# Mutations in a minibinder against a BRCT domain-containing protein

The starting design is a 68-residue minibinder that lays two helices against a BRCT domain-containing protein from Euteleostomi. All structures and binding effects described here are predicted by computation, not measured.

Target: MSGNDKEPFFVKFLKSPDNSECFFKALESIKEFQSEDYLQVITEEEALKLKENDKSLYICDPFSGIVFDHLKKLGCRIVGPQVVMYCMHHQRYVPRAEHPVYNMVMSDVTVSCTSLEKDKREEVHKYVQMMGGRVYKDLHVSVTHLIAGEVGSKKYLVAANLKKPILLPSWIKTLWEKSQDLKK

Starting design: MSKNDDPELDWMLQFIIGLIRRFIKRVIKAIKQYEQFGSPEEMIEFIEEEYEELIENIEEAIEQYLEQ

The predicted pose of the binder on its target:
């Protein structure tokens, strides 16, 4: 019966002055779905005192500021409230990720890039992953969309022949900006 | 078996329990409000569709856990 000695798993909502309406809706929605015994609302002060990843799931909103950066630096599992709302609505398991996930706007999207400078490619990958999408370096069979800085690369021509959607990096940026339009 | 030292297992089991509780709640609501269905057959079909979705979501959660 050493199960009682096991460190418990919690879902921790980080309360901050800048929490969106979605944050509070997510908290209420998950209470209807799971026992409140597994839910915690923690303060910014409590989160800053954390010294190591405790394996809990952290709900952060917004994905900015010193508290978010602290949890990210520790390697904590972090999602945005939009991920919680998506999972509650679709009755889907929250997938493991080695990176923060803010929403699920791109949950059915797998991206590969071509003809982009390294910094721009990394930016695209970051935002795709924050929106629940996947990235590959190569035009893997599972790639659904190619992000191209310009026409004419070999990867571009292969994707065109396979009739895969080919889009500019601005498409990613626009989706991200649209998904952040909670304060307008 | 002995999977109680895996926090992800605990998270998955809690999620599955949540799915089951939500399904039961929806079935009870459908039965109490059966008049909102055009026939008993339509109510039963709704419940069967909810059950099939429940099983699919449980299977997906288990598959993701086992494949990691």
């Amino acid at each position: 019966m050493s199960g009682n000695d096991k460190e418990p798993f919690f879902v921790k909502f980080l309360k901050s002055p800048d929490n969106s309406e979605c944050f509070f809706k997510a908290l209420e929605s998950i209470k209807e779905f799971q026992s409140e015994d597994y839910l915690q609302v923690i303060t910014e002060e409590e989160a800053l005192k954390l010294k190591e990843n405790d394996k809990s799931l952290y709900i952060c909103d917004p994905f900015s500021g010193i508290v978010f950066d602290h949890l990210k630096k520790l390697g904590c599992r972090i999602v945005g409230p939009q991920v919680v709302m998506y999972c509650m609505h679709h009755q889907r398991y929250v997938p493991r990720a080695e990176h923060p996930v803010y929403n699920m706007v791109m949950s059915d999207v797998t991206v590969s890039c071509t003809s982009l400078e390294k910094d721009k490619r990394e930016e695209v990958h970051k935002y795709v992953q924050m929106m629940g999408g996947r990235v590959y370096k190569d035009l893997h069979v599972s790639v659904t969309h190619l992000i191209a800085g310009e026409v004419g690369s070999k990867k571009y021509l292969v994707a065109a022949n396979l009739k895969k959607p080919i889009l500019l990096p601005s498409w990613i940026k626009t989706l991200w900006e649209k998904s952040q339009d909670l304060k307008k | 078996m002995s999977k109680n030292d895996d926090p992800e297992l605990d998270w998955m089991l809690q999620f599955i329990i949540g799915l089951i509780r939500r399904f039961i709640k929806r079935v009870i609501k459908a039965i109490k409000q059966y008049e909102q269905f055009g026939s008993p057959e339509e109510m039963i079909e709704f419940i069967e569709e909810e059950y099939e979705e429940l099983i699919e979501n449980i299977e997906e959660a288990i598959e993701q856990y086992l494949e990691q």

Helix 1 runs across the target's Phe9, Phe33, Tyr38, Gln91 and Tyr93 and forms salt bridges with its Arg77 and Arg96. Helix 2 lies along the target loop containing Gln91, Arg92 and Tyr93. Each mutant is built on the running best and compared with it.

## G18I

Predicted engagement of the target by the G18I variant wanes. The binder's Gly18, in helix 1, only grazes the target's Phe33, and the mutant has no reliable pose. There may be too little room here for a branched side chain. The starting design remains the running best.

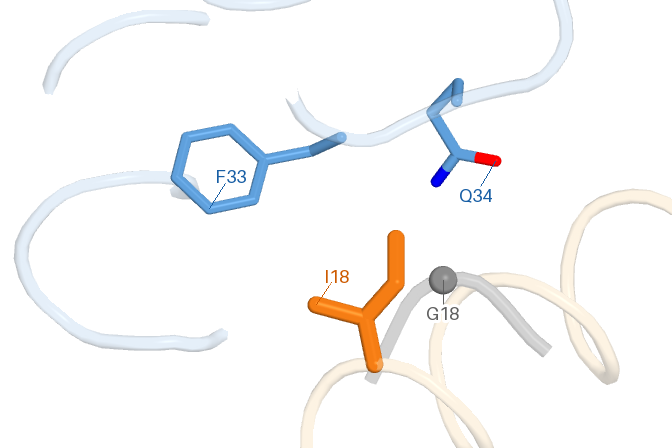
G18I beside the target's Phe33 and Gln34, with the old side chain gray, the new one orange and target residues blue. Dashes in these pictures mark polar contacts in a single prediction; only those that persist from model to model count as bonds in the text.

## E67S

E67S seems to enhance predicted affinity. Neither glutamate nor serine at this helix 2 position contacts the target steadily, so any effect is probably indirect. Elsewhere, the binder's Asn57 and Gln64 gain hydrogen bonds to the target's Arg92 and Tyr93 backbone, respectively, while the binder's Glu60 loses its salt bridge. E67S is carried forward.

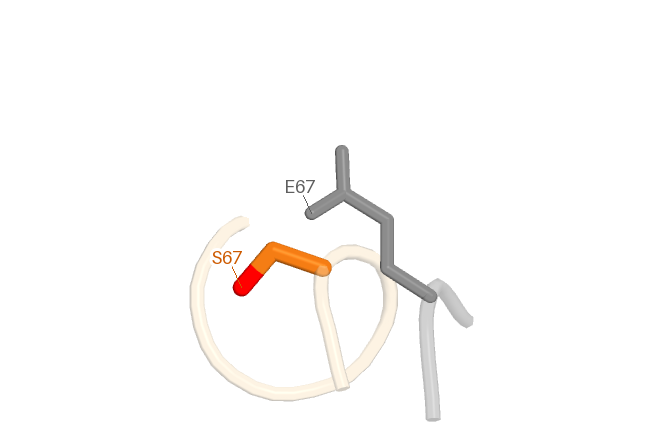
E67S, with no target residue close enough to be drawn.

## P7Y and M12L

Versus the running best, the P7Y/M12L variant is predicted to be the weaker binder. In the binder's opening loop, Pro7 rests against the target's Lys55, whereas tyrosine meets the target's Pro8, Phe9 and Tyr38. Leu12 keeps methionine's contact with the target's Tyr93. Losing proline's rigidity may matter, but the mutations are not separated, and both are dropped.

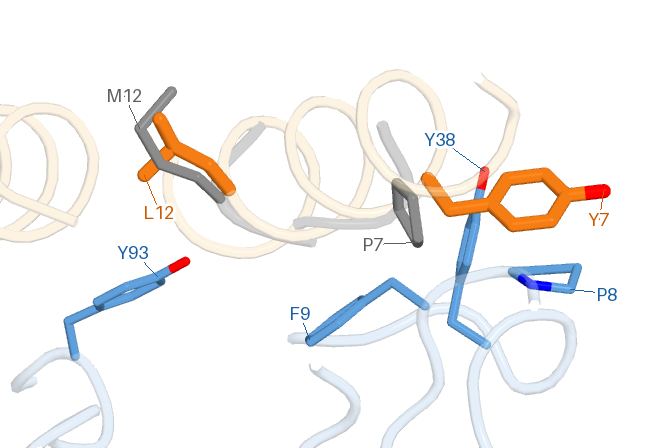
P7Y and M12L with the target's Pro8, Phe9, Tyr38 and Tyr93, the old binder superimposed on the new pose.

## F15I and Q68E

Swap in F15I and Q68E, and the design ends up a much weaker binder in the prediction, without a dependable pose. The binder's Phe15 had nestled among the target's Phe33, Met88, Gln91, Arg92 and Tyr93, while its terminal Gln68 made only glancing contact. Loss of the broad ring is the likelier cause, though it is not isolated. Neither mutation is kept.

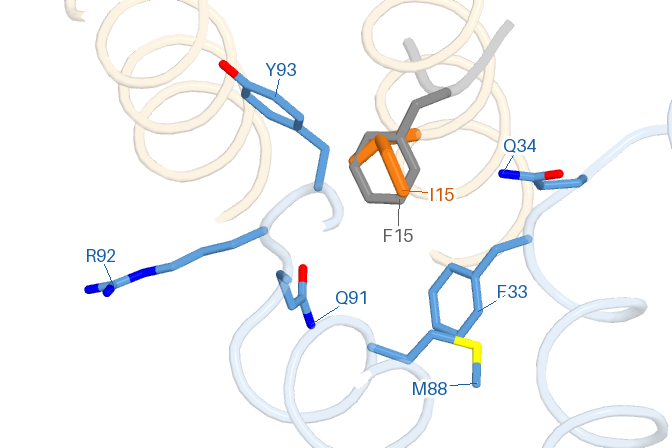
F15I among the target's Phe33, Gln34, Met88, Gln91, Arg92 and Tyr93.

## Q64E

Q64E yields a binder that is expected to grip the target more firmly than the running best. Gln64, in helix 2, leans on the target's Tyr93 and hydrogen-bonds to its backbone. Glutamate still meets that residue, adds the target's Pro95 and bonds instead to the Arg96 backbone. A carboxylate plausibly suits this arginine-bearing loop. Q64E joins the running best.

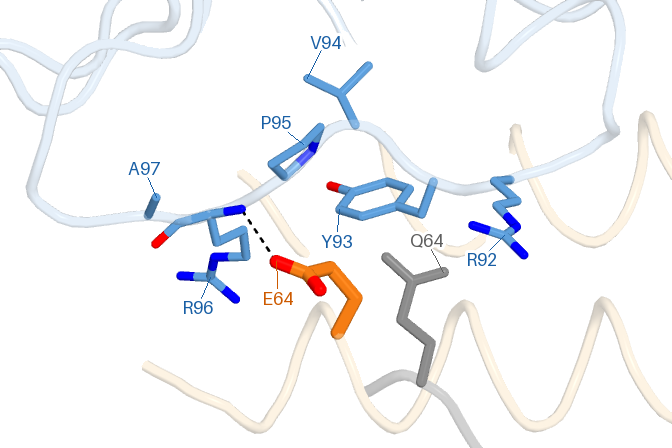
Q64E beside the target loop from Arg92 to Ala97.

## W11R and S67Q

With W11R and S67Q present, the binder's predicted hold loosens sharply, and no convincing pose emerges. The binder's Trp11 had covered the target's Phe9, Val11, Gln34, Tyr38 and Tyr93, while its Ser67 only brushed the target's Arg96. Placing a charge in that largely nonpolar patch is probably costly, although S67Q may contribute. The pair is discarded.

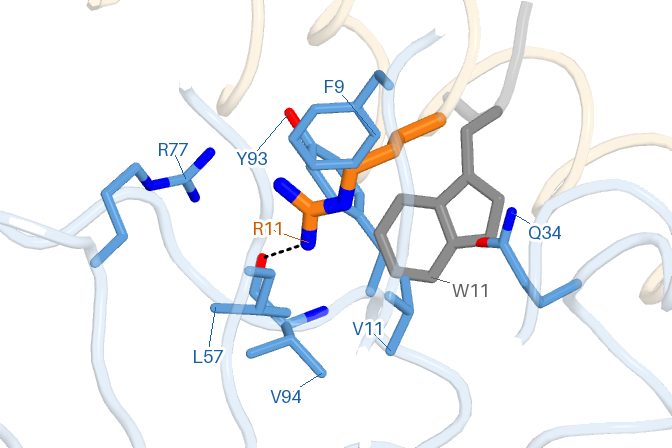
W11R facing target residues including Phe9, Val11, Gln34 and Tyr93.

## P7K and Y65V

Modelled engagement by the P7K/Y65V variant persists essentially unchanged. The binder's Lys7 keeps proline's contacts with the target's Pro8 and Phe9, and also reaches Glu7 and the Asp54 backbone. In helix 2, Val65 gives up tyrosine's packing against the target's Arg96 but retains the backbone hydrogen bond to it. Gains and losses may cancel, and the running best stays.

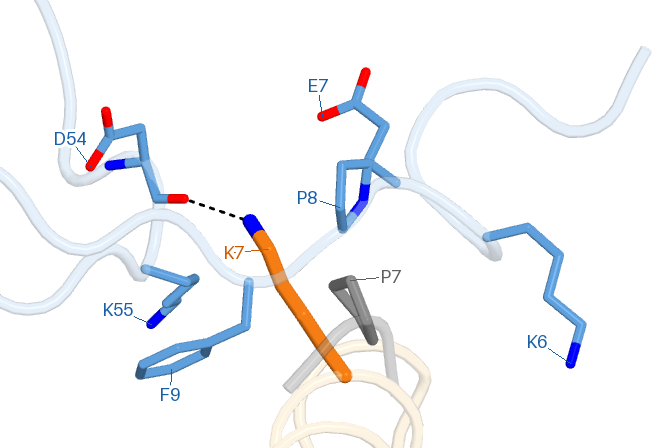
P7K near the target's Lys6, Glu7, Pro8, Phe9, Asp54 and Lys55.

## E64L

E64L seems to diminish predicted affinity greatly. Like the binder's Glu64, leucine lies against the target's Tyr93 and Pro95, but its side chain cannot hydrogen-bond to the Arg96 backbone. Glutamine and glutamate both bond to this loop, suggesting that packing alone is insufficient here. Glu64 is retained.

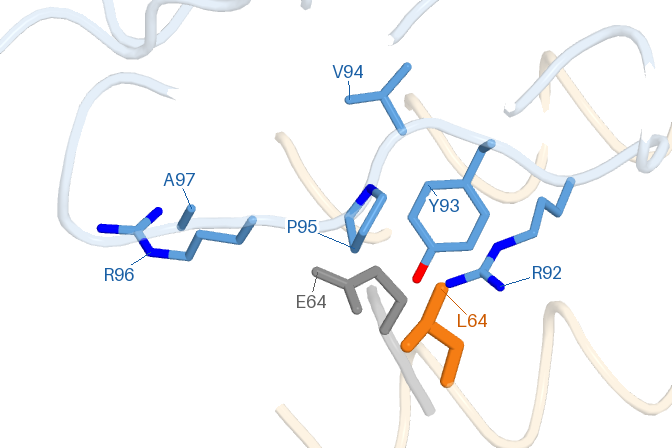
E64L alongside target residues Arg92 through Ala97.

## G18I with Glu64 and Ser67

Versus the running best, this G18I variant is predicted to be by far the weaker binder. Glycine's light touch on the target's Phe33 again gives way to an uncertain pose. The same direction on two backgrounds supports the inference that isoleucine crowds helix 1 against the target. Gly18 stays.

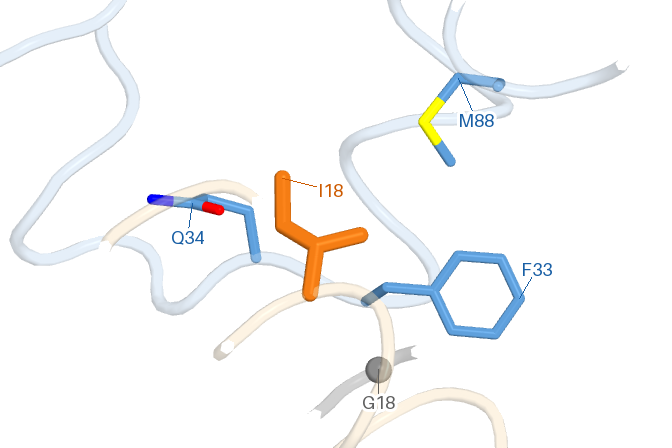
G18I near the target's Phe33, Gln34 and Met88.

## W11F and M12L

Swap in W11F and M12L, and the design ends up a stronger binder by prediction. The binder's Phe11 reproduces tryptophan's contacts, including the backbone hydrogen bond to the target's Gln34, and Leu12 still rests on the target's Tyr93. The binder's Ala61 also comes against that tyrosine. The smaller side chains may seat more snugly, but the contacts do not show which matters. Both are carried forward.

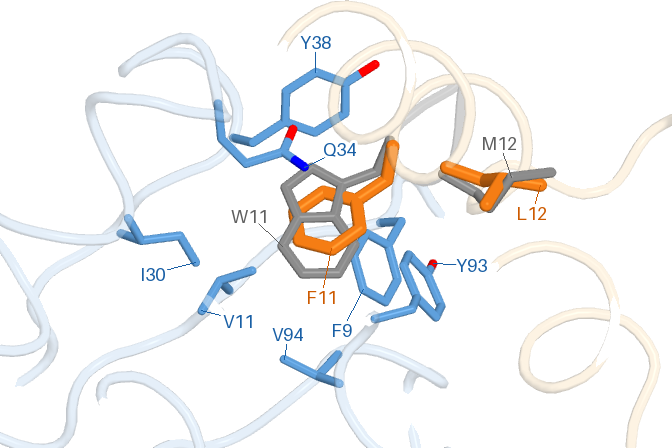
W11F and M12L with target residues including Phe9, Val11, Tyr38 and Tyr93.

## F11S

F11S yields a binder expected to grip the target far less firmly, and its placement is unresolved. Serine is small and polar, so it presumably leaves bare the target's Phe9, Val11, Tyr38 and Tyr93, which the ring had covered. The binder keeps Phe11.

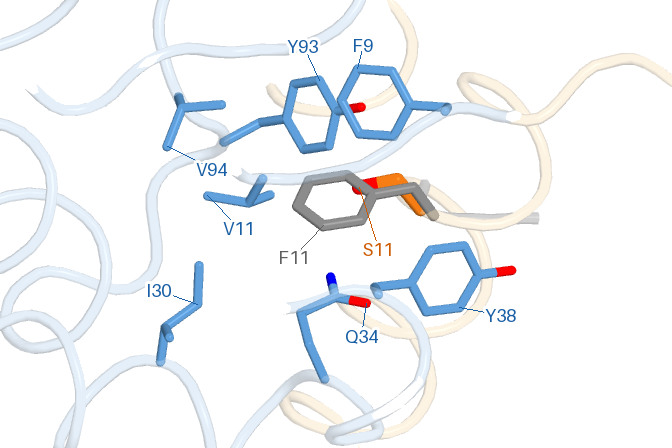
F11S superimposed on the earlier design's pose, near the target's Phe9, Val11, Tyr38 and Tyr93.

## E60D and Y65E

With E60D and Y65E present, the binder's hold is predicted to loosen. In helix 2, the shorter Asp60 loses the salt bridge that Glu60 makes with the target's Arg92 in the running best. Glu65 trades tyrosine's backbone hydrogen bond to the target's Arg96 for salt bridges with Arg77 and Arg96 and a hydrogen bond to Tyr93. The binder's Glu8 already serves these partners, so the added charge may bring little. Neither mutation is isolated or kept.

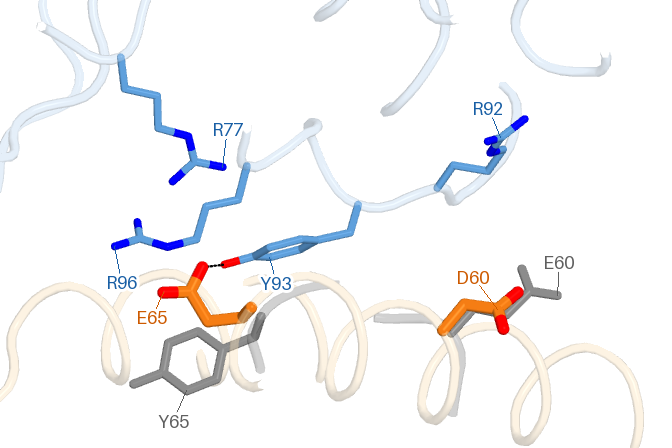
Y65E and E60D with the target's Arg77, Arg92, Tyr93 and Arg96.

## R22E

Computed engagement by the R22E variant wanes steeply, leaving no trustworthy pose. In helix 1, Arg22 forms a salt bridge with the target's Glu32, lies against Phe33 and Gln91, and hydrogen-bonds to the Met88 backbone. Glutamate probably repels Glu32 and cannot donate that hydrogen bond. Arg22 is retained.

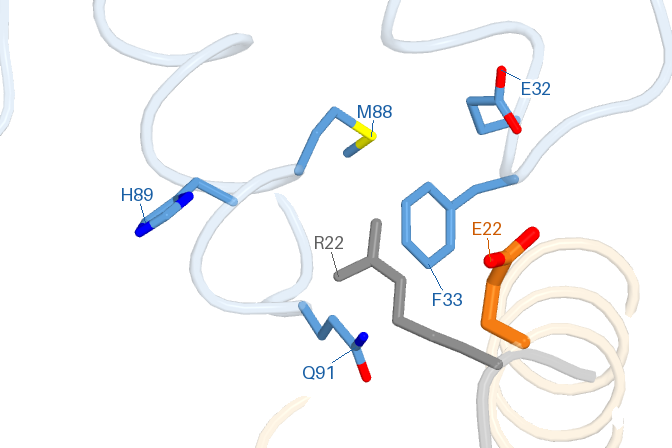
R22E with the target's Glu32, Phe33, Met88, His89 and Gln91.

## D10P and N57S

Together, D10P and N57S seem to enhance predicted affinity. Binder position 10 only skims the target's Tyr38 with either residue. In helix 2, Ser57 hydrogen-bonds to the target's Gln91, which Asn57 hardly reaches in the running best. The binder's Arg26 also bonds to Gln91, and its Arg22 to the target's His89 backbone. Serine may fit this polar network better, or proline may steady the start of helix 1. Both are adopted.

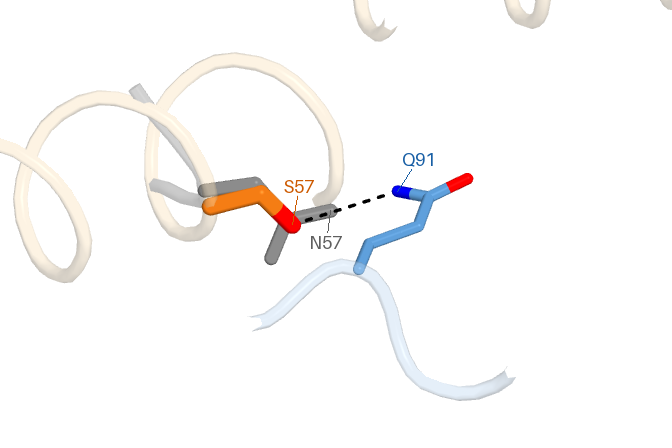
N57S beside the target's Gln91.

## E8S

Versus the running best, the E8S variant is predicted to be a much weaker binder. Early in helix 1, Glu8 forms salt bridges with the target's Arg77 and Arg96 and hydrogen-bonds to its Tyr93. Serine keeps only a contact with the target's Phe9, apparently lacking the reach and charge for the rest. Glu8 stays.

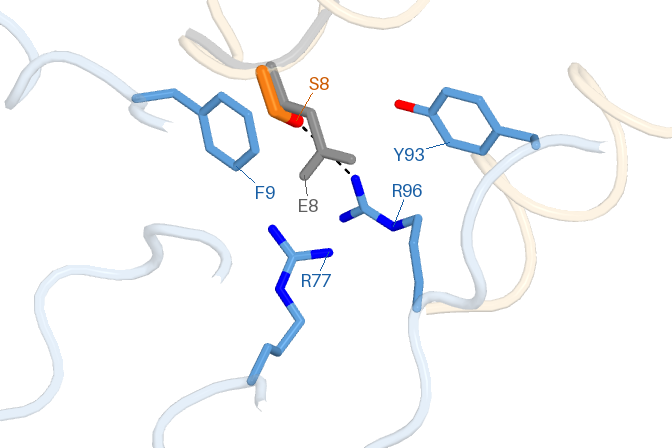
E8S with the target's Phe9, Arg77, Tyr93 and Arg96.

## F11Y

Swap in F11Y and the design ends up a far weaker binder in the model. Tyrosine preserves most of the binder's Phe11 contacts but loses the target's Tyr38, and the binder's Arg22 releases the target's His89 backbone. These changes hardly explain so large a drop. Since the bulkier tryptophan is tolerated, a poorly accommodated hydroxyl is a likelier cause than size alone. F11Y is not kept.

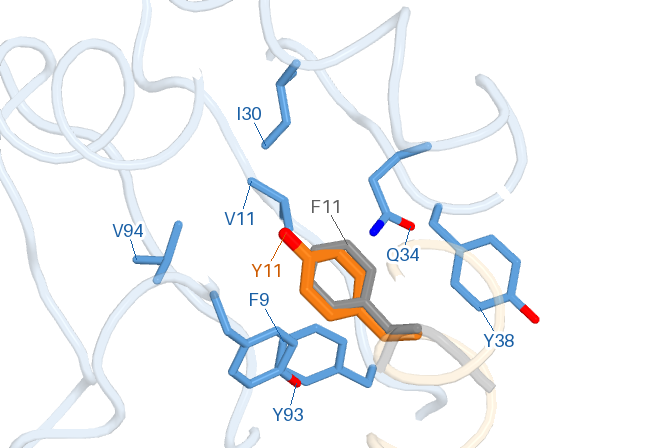
F11Y among target residues including Phe9, Val11, Ile30, Gln34, Tyr38 and Tyr93.

## The final design and what the target favors

The best design overall carries D10P, W11F, M12L, N57S, Q64E and E67S. It has a confidently modelled interface and is predicted to bind far better than the start.

Final design: MSKNDDPELPFLLQFIIGLIRRFIKRVIKAIKQYEQFGSPEEMIEFIEEEYEELIESIEEAIEEYLSQ

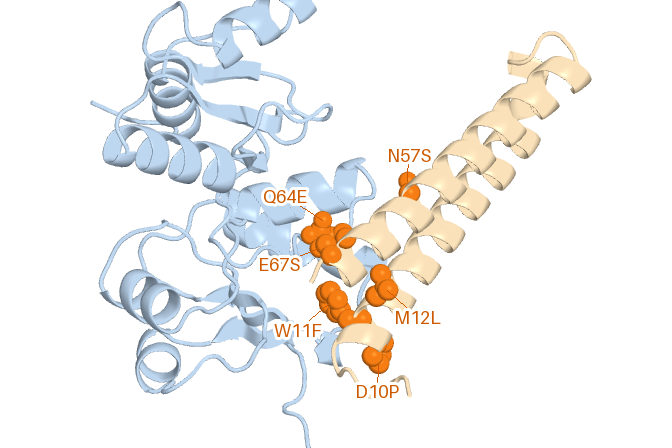
The whole final complex, with the target pale blue, the binder pale orange and side chains that differ from the start as orange spheres.

The predictions favor an aromatic center on helix 1. Binder position 11 suits phenylalanine, or tryptophan, over the target's Phe9, Val11 and Tyr93. Phe15, between the target's Phe33 and Tyr93, appears worth keeping, though it is changed only alongside another mutation. Complementary charges flank this center: the binder's Glu8 faces the target's Arg77 and Arg96, and the binder's Arg22 faces the target's Glu32.

On helix 2, the predictions favor a side chain at position 64 that can hydrogen-bond to the target loop's backbone, with glutamate the best of those tried. Ser57, with less direct support, contacts the target's Gln91.

They disfavor isoleucine in place of Gly18, serine at 8, an acid at 22, leucine at 64, and serine, tyrosine or probably arginine at 11. Extra salt bridges or nearly preserved packing do not by themselves ensure stronger predicted binding.